# Mutations in a minibinder against a bacterial HEPN domain protein

A phenylalanine flanked by glutamine and glutamate side chains marked the site on the target, a bacterial HEPN domain-containing protein. It belonged to a nonpolar strip of helical surface, bordered by lysines, an arginine and several acidic residues.

Target sequence: MEDSVRTSTKDWLEYAARDLKASVLTLNDPYLTNICLYHCQQTIEKSFKAVLEEFSLRIPKIHSVTTLYEKLPDETKENIPVDINELSTIDDIYIDARYPADLGLLPNGFPLIEQAQEIFEICSRIFADVKKYLK

Starting binder sequence: MTLEEVLNSPDLPEDMRELLRRMVAEGKKSYVEAFVAVFEILHDSGDKKALESLFELYRRRFG

In silico complex, binder last:
């Protein structure tokens, strides 16, 4: 059975896929928007780490998807163009969505369904692009 | 899964099939590829409720 992608890279992609499924399962529930966004971020983080793994690069122990994208090979960035402003927004949401103290404690401080849906579209596109690039 | 396999799947409602074809014609290829990737994950796991959530999203955002 021929496979051009490393087993460890496939493992990162499999874990990203599990987070992507979790995002879908929580996508349309306003009670779970922070959970949806958490899993969207995890999908992107693991997708970028899969790229680093495939190129035998050091995988930083960080959560910032902006920083991870910047560490990708230049060729990868050309093949997977991502709006840096979108990644920065995802980094900000990831911090805010994890814990009540990180959410700023505003009344009804959970993200809107529309925001969760927008971020899901971004993370699903990035996942699909990475999977296509690495095949 | 390929887009063609998704378009021929019995799990894909006719309105979604029509929507995806329209999106391809409109040049929204990256969103269609994202749909295919997510559909494959949900289809392989047999999660019909999650498939409906994906369909609802695309109907709202692109319908």
């Amino acid at each position: 059975m021929e496979d051009s992608v490393r087993t460890s890279t496939k493992d990162w992609l499999e874990y990203a896929a599990r987070d992507l499924k979790a995002s879908v399962l929580t996508l349309n529930d306003p009670y779970l928007t922070n959970i949806c966004l958490y899993h969207c971020q995890q999908t992107i983080e693991k997708s970028f780490k899969a790229v680093l793994e495939e190129f035998s690069l050091r995988i930083p122990k960080i959560h910032s998807v902006t920083t991870l994208y910047e560490k990708l090979p230049d060729e990868t960035k050309e093949n997977i163009p991502v709006d840096i402003n979108e990644l920065s927004t995802i980094d900000d949401i990831y911090i805010d969505a994890r814990y009540p103290a990180d959410l700023g404690l505003l009344p009804n401080g959970f993200p809107l369904i529309e925001q969760a849906q927008e971020i899901f579209e971004i993370c699903s596109r990035i996942f699909a692009d990475v999977k296509k690039y690495l095949k | 899964m390929t887009l063609e396999e998704v378009l021929n799947s019995p799990d894909l409602p006719e309105d979604m099939r029509e929507l995806l074809r329209r999106m391809v014609a409109e040049g929204k290829k990256s969103y269609v590829e994202a749909f295919v990737a997510v559909f494959e994950i949900l289809h392989d796991s047999g999660d019909k409720k999650a498939l409906e959530s994906l369909f609802e999203l695309y109907r709202r955002r692109f319908g």

All structures and effects described here came from computational prediction, and none was measured.

The 63-residue binder faced the target with its third and fourth helices. Its Ala37, Val38, Ile41 and Leu57 covered the strip, which included target Leu20, Leu27, Phe120 and Phe127. At the border, binder Glu33, Glu40 and Asp47 formed salt bridges with target Lys132, Lys131 and Lys21, respectively. Each mutant was built from and compared with the reference, meaning the best design up to that point.

## 1. E56M/L57M

E56M/L57M left predicted binding about the same, and the starting design remained the reference. In helix 4, Met56 replaced a hydrogen bond to target Asn28 with simple contact. Met57 kept the leucine's contacts with target Leu27, Gln117 and Phe120 and also reached Glu121. A flexible nonpolar side chain thus seemed acceptable at both positions.

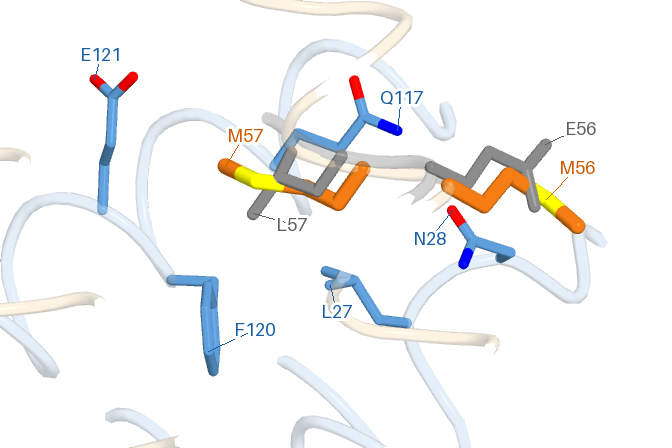
L57M and E56M beside target Leu27, Asn28 and Phe120, with old side chains gray, new ones orange and target residues blue. These views use one predicted model apiece and draw its polar contacts as dashes; the discussion ignores those that don't recur across predictions.

## 2. E33L/D47Y/S53M/E56T

E33L/D47Y/S53M/E56T came out far behind in the prediction. Leu33 in helix 3 and Tyr47 in the following loop gave up the salt bridges to target Lys132 and Lys21. Positions 53 and 56 lost their hydrogen bonds to target Asn28, with Met53 lying against Leu25 instead. Removing so many polar partners probably outweighed the added nonpolar contact, although no single mutation could be blamed.

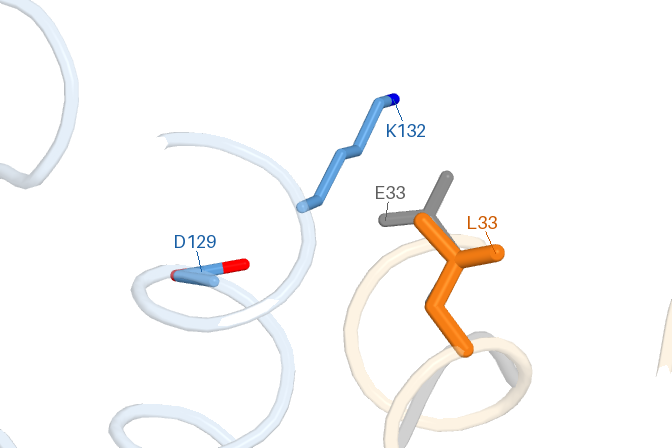
E33L with target Asp129 and Lys132.

## 3. A34I/D47Q

A34I/D47Q produced a large predicted loss. The mutant could not be placed reliably on the target, so its contacts were unknown. In the reference, Ala34 of helix 3 sat against target Ser124 and Arg125, and Asp47 paired with target Lys21. A branched isoleucine may have crowded the first spot, and a neutral glutamine could not supply the charge at the second.

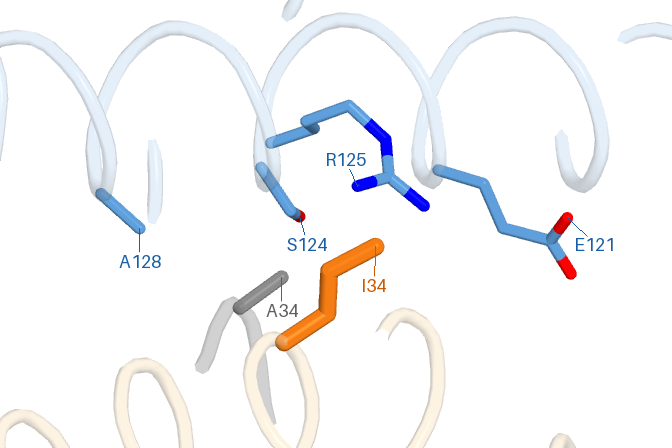
A34I with target Glu121, Ser124, Arg125 and Ala128.

## 4. R60N

The predicted effect of R60N was neutral, and it was not kept. Arg60, near the end of helix 4, had only grazed target Ile113 and Gln117, and the shorter asparagine made no lasting contact. The arginine apparently contributed little at this edge of the site.

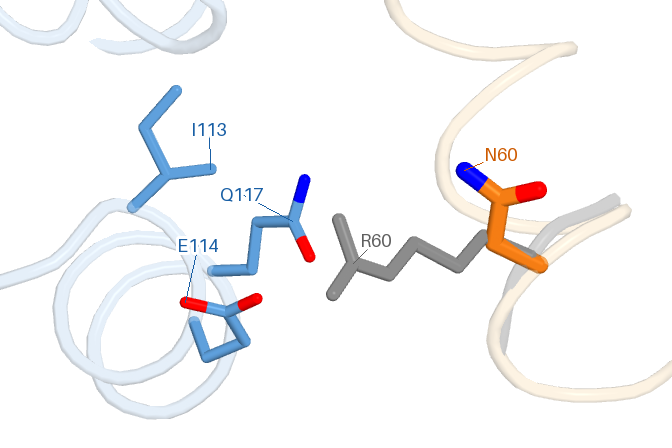
R60N with target Ile113, Glu114 and Gln117.

## 5. S30E/E33Y/A34E/I41E

S30E/E33Y/A34E/I41E was computed to be strongly unfavorable. This was despite new salt bridges along helix 3, from Glu30 and Glu34 to target Arg125 and from Glu41 to target Lys131. Tyr33 traded the bridge with target Lys132 for hydrogen bonds to Ala128 and Asp129. Binder Ile41, however, had nestled among target Ala17, Leu20 and Phe127. Stripping water from a carboxylate in such nonpolar surroundings is costly, which offered one plausible explanation among four simultaneous changes.

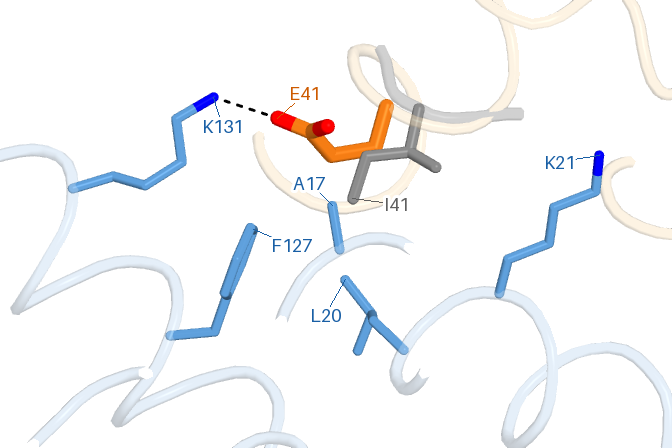
I41E with target Ala17, Leu20, Phe127 and Lys131.

## 6. A50V/R60K

A50V/R60K came out ahead in the prediction and became the reference. In helix 4, Ala50 had touched only target Leu25, whereas valine reached Val24 as well. Lys60 replaced the arginine's glancing contact with a salt bridge to target Glu114 and a hydrogen bond to Gln117. Either the wider nonpolar contact or the new polar pairing could have been responsible.

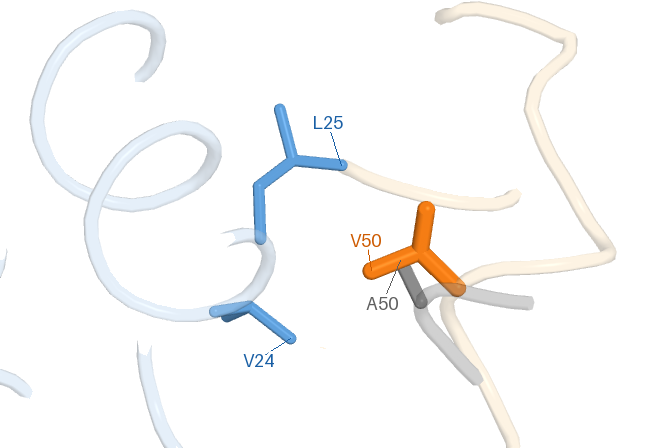
A50V with target Val24 and Leu25.

## 7. A37L

With A37L, predicted binding was much weaker. Ala37 in helix 3 had rested against target Phe127 and Ala128. Leucine kept both neighbors and extended to target Lys131, but binder Glu40 lost its salt bridge to that lysine, and Ile41 lost contact with target Leu20 and Phe127. The larger side chain seemed to act as a wedge where there was room for little more than a methyl group.

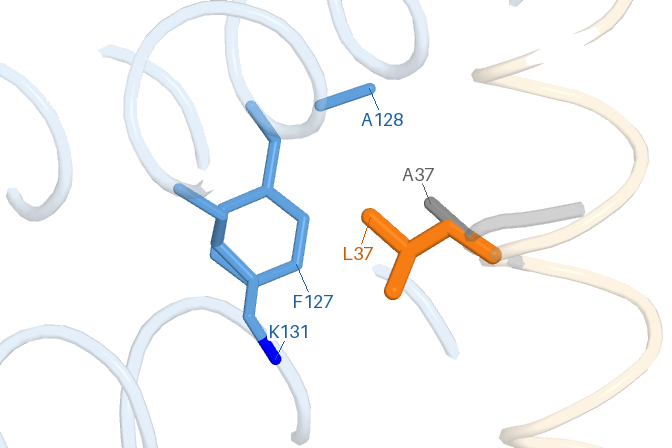
A37L with target Phe127, Ala128 and Lys131.

## 8. L57F

L57F gave a predicted gain and was carried forward. The ring retained the contacts with target Leu27, Gln117 and Phe120 and added Glu121. Binder Leu54 took over from Val38 in touching target Phe120, while Lys60 lost its bridge to target Glu114. Methionine had reached the same four residues in mutant 1 without benefit, so the advantage probably lay in the fit of a broad, rigid ring beside target Phe120.

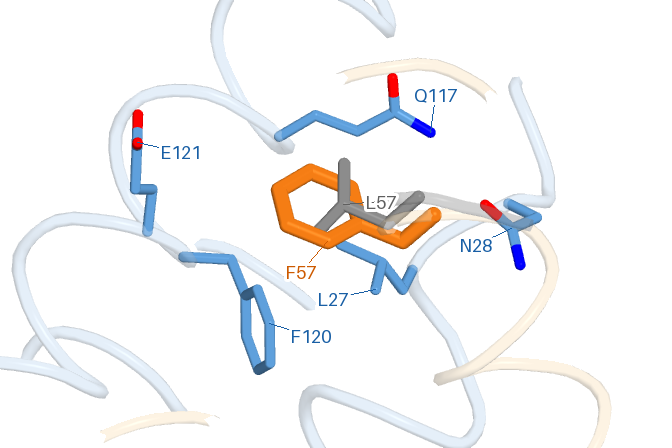
L57F with target Leu27, Gln117, Phe120 and Glu121.

## 9. V50H

V50H came out level with the reference in the prediction and was not adopted. Histidine stayed against target Leu25 but no longer touched Val24. This suggested that binder position 50 was permissive and that the valine's extra contact was worth little.

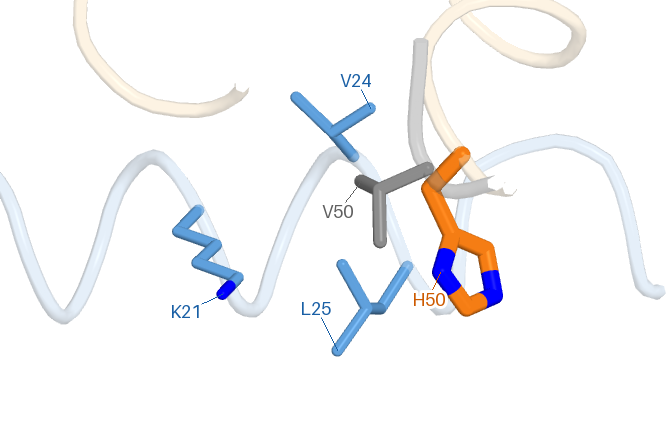
V50H with target Lys21, Val24 and Leu25.

## 10. E56N/F57Y

For E56N/F57Y, the predicted effect was negative. The shorter Asn56 lost the hydrogen bond to target Asn28 and scarcely reached it. Tyr57 stayed against target Leu27, Gln117 and Phe120 and formed a hydrogen bond with Glu121. That bond may not have repaid the cost of partly burying a hydroxyl, although the two mutations were not separated.

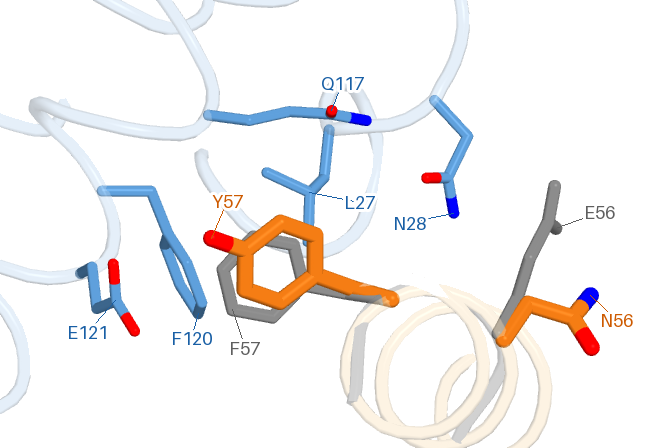
F57Y and E56N with target Leu27, Asn28, Phe120 and Glu121.

## 11. F57Q

A large predicted loss followed from F57Q. Glutamine still lay against target Leu27, Gln117 and Phe120, and it made hydrogen bonds to Glu121 and the backbone of Gln117. As a single mutation, it tied the loss to binder position 57, where extra hydrogen bonds apparently could not replace nonpolar surface.

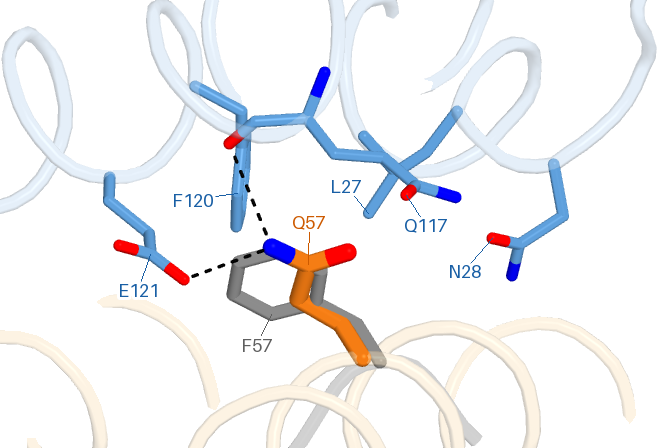
F57Q with target Leu27, Gln117, Phe120 and Glu121.

## 12. E56L

E56L made no appreciable difference to predicted binding, and the reference stood. Leucine remained in contact with target Asn28 without the glutamate's hydrogen bond. That bond therefore looked dispensable, as in mutant 1, which made the tyrosine the likelier cause of the loss in mutant 10.

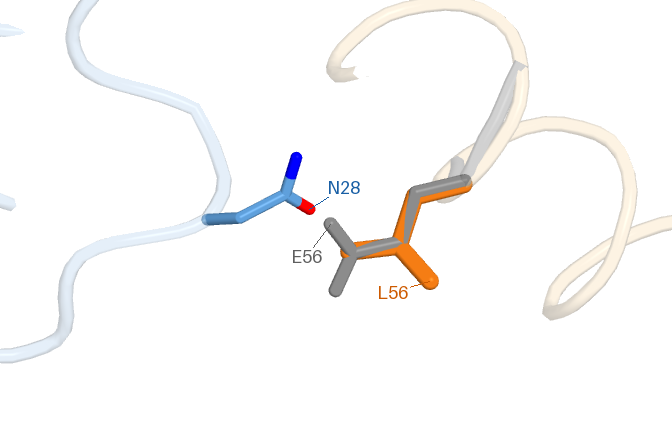
E56L with target Asn28.

## 13. Y31W/L42E

Y31W/L42E fell far behind the reference in the prediction. In helix 3, Tyr31 had lain against target Glu121 and Arg125, whereas tryptophan met Glu118 and Glu121. Glu42 added a salt bridge to target Lys21, which the leucine had merely touched. Meanwhile, binder Glu33 lost its bridge to target Lys132, and Ala34 moved from target Ser124 toward Glu121. These changes suggested a shift of the helix, which either mutation might have caused.

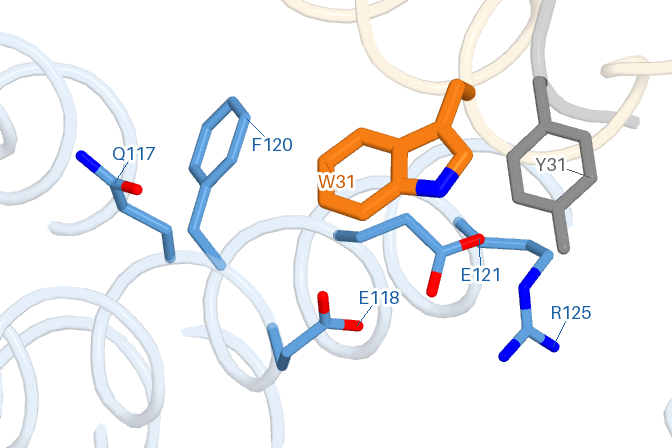
Y31W with target Glu118, Glu121 and Arg125.

## 14. S30K/Y31F/L42A/V50A

S30K/Y31F/L42A/V50A was computed to be favorable, and all four mutations entered the reference. Ser30 had hardly reached target Arg125, but lysine formed a salt bridge with target Asp129, an acid that also lay close to the binder's Glu33. Phe31 kept the tyrosine's contacts, Ala42 withdrew from target Lys21, and Ala50 touched only target Leu25.

Nearby, binder Val38 gained contact with target Val24 and Phe120. The new charge pair and a closer seating of helix 3 were both plausible causes, but neither was isolated.

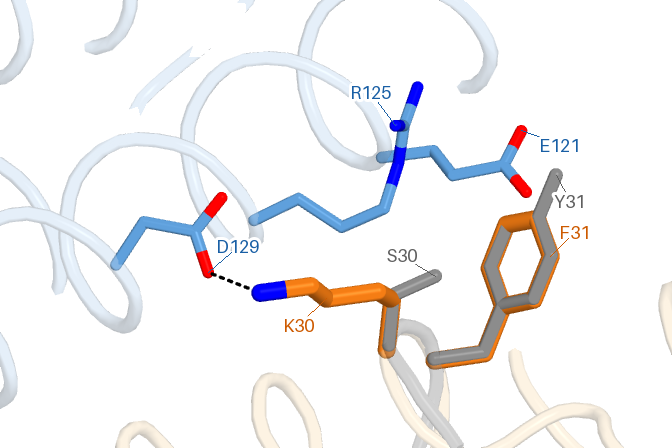
Y31F and S30K with target Glu121, Arg125 and Asp129.

## 15. V38F

V38F had a strongly negative predicted effect. No trustworthy arrangement of the complex emerged for this mutant. In the reference, Val38 sat at the center of the interface among target Leu20, Val24 and Phe120. A phenyl ring was probably too large for a space that valine already filled.

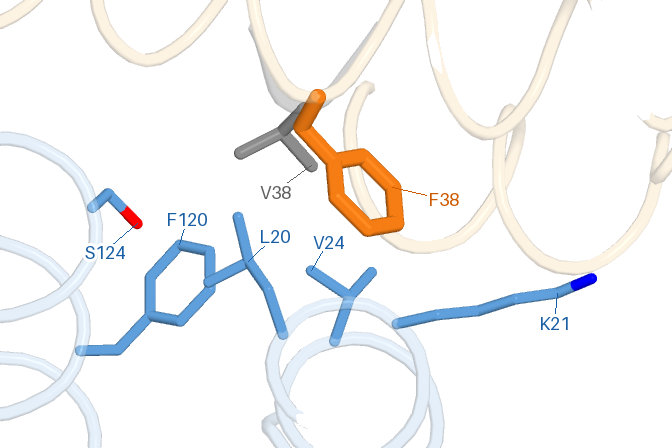
V38F with target Leu20, Val24, Phe120 and Ser124.

## 16. E40D/F57Y/K60A/F62L

Predicted binding was far weaker for E40D/F57Y/K60A/F62L. Asp40 preserved the salt bridge to target Lys131, and Tyr57 kept the phenylalanine's neighbors. Ala60 and Leu62 gave up only faint contacts with target Gln117 and Glu121. Elsewhere, binder Phe31 separated from target Glu121 and Arg125, and Val38 from target Val24. Contacts at the mutated positions did not explain so large a loss, though Tyr57 had now appeared in two unfavorable mutants.

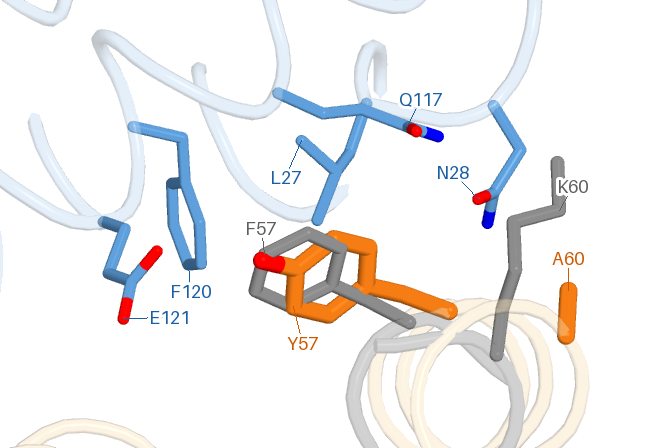
F57Y and K60A with target Leu27, Gln117 and Phe120.

## 17. F31V

F31V brought neither a predicted gain nor a loss, so Phe31 was retained. Valine left target Arg125 and only brushed Glu121, while binder Arg61 gained contact with that glutamate. An aromatic ring at this end of helix 3 appeared to be optional.

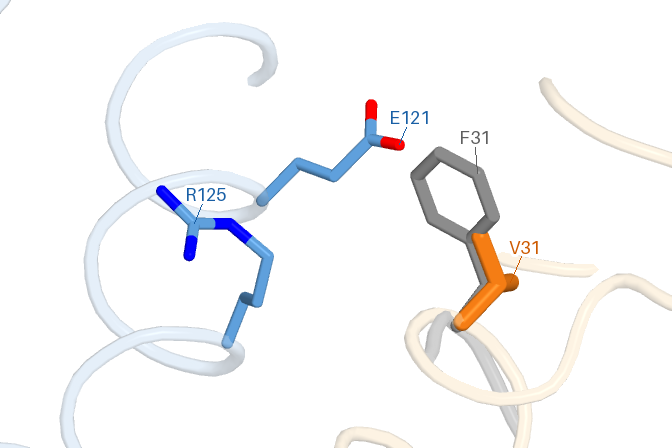
F31V with target Glu121 and Arg125.

## 18. E40D/L54E

E40D/L54E was computed to be highly unfavorable, and the binder's placement became uncertain. Leu54 in helix 4 had made only marginal contact with target Val24. Glutamate there may have put a charge too near the nonpolar strip or disturbed the binder's own helix packing. The shortening of Glu40, the partner of target Lys131, could not be excluded as a cause, since mutant 16 shared it.

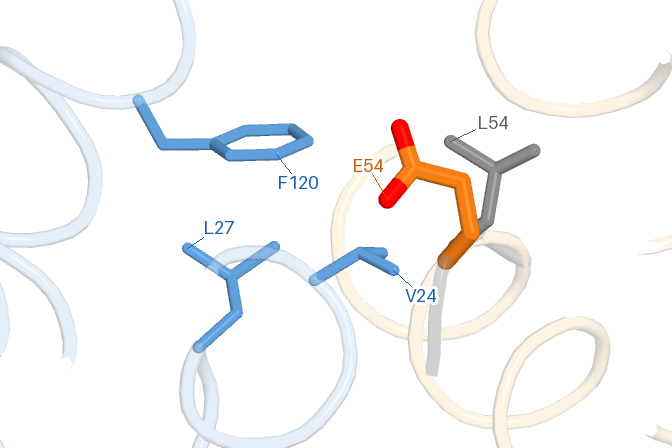
L54E, with the mutant overlaid on the reference pose, beside target Val24, Leu27 and Phe120.

## The final design and the target's preferences

Mutant 14 was the best design overall. It differed from the start by S30K/Y31F/L42A/L57F/R60K and came out far ahead of it in the prediction, with a confidently modelled interface.

Final binder sequence: MTLEEVLNSPDLPEDMRELLRRMVAEGKKKFVEAFVAVFEIAHDSGDKKALESLFEFYRKRFG

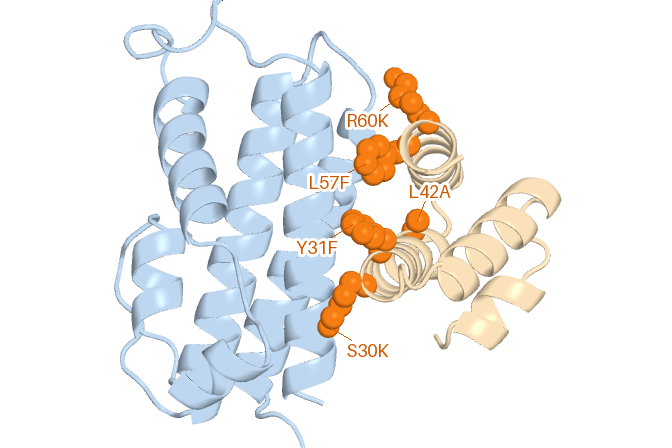
The final complex, with the target pale blue, the binder pale orange and side chains that differ from the start as orange spheres.

The predictions favored a closely fitted nonpolar center on helix 3. Binder Ala34 and Ala37 lay against the target helix from Ser124 to Ala128, while Val38 and Ile41 covered target Leu20, Val24, Phe120 and Phe127. On helix 4, phenylalanine was the preferred residue at position 57, beside target Leu27 and Phe120, and supplied the only gain traced to a single mutation.

Around this center, the favored design matched the target's charges: binder Lys30 with Asp129, Glu33 with Lys132, Glu40 with Lys131, Asp47 with Lys21 and Arg61 with Glu121. None of these pairs was mutated on its own. Binder positions 31, 50, 56 and 60 each accepted a quite different side chain with little predicted effect, and position 42 could be as small as alanine.

The predictions most clearly disfavored extra bulk at binder positions 37 and 38 and a polar glutamine at 57. On the weaker evidence of combined mutations, they also disfavored larger residues at 34, aspartate at 40, glutamate at 41, 42 or 54, tyrosine at 57, and removal of the acids at 33 and 47. New hydrogen bonds and salt bridges did not rescue predicted binding in mutants that gave up the nonpolar center.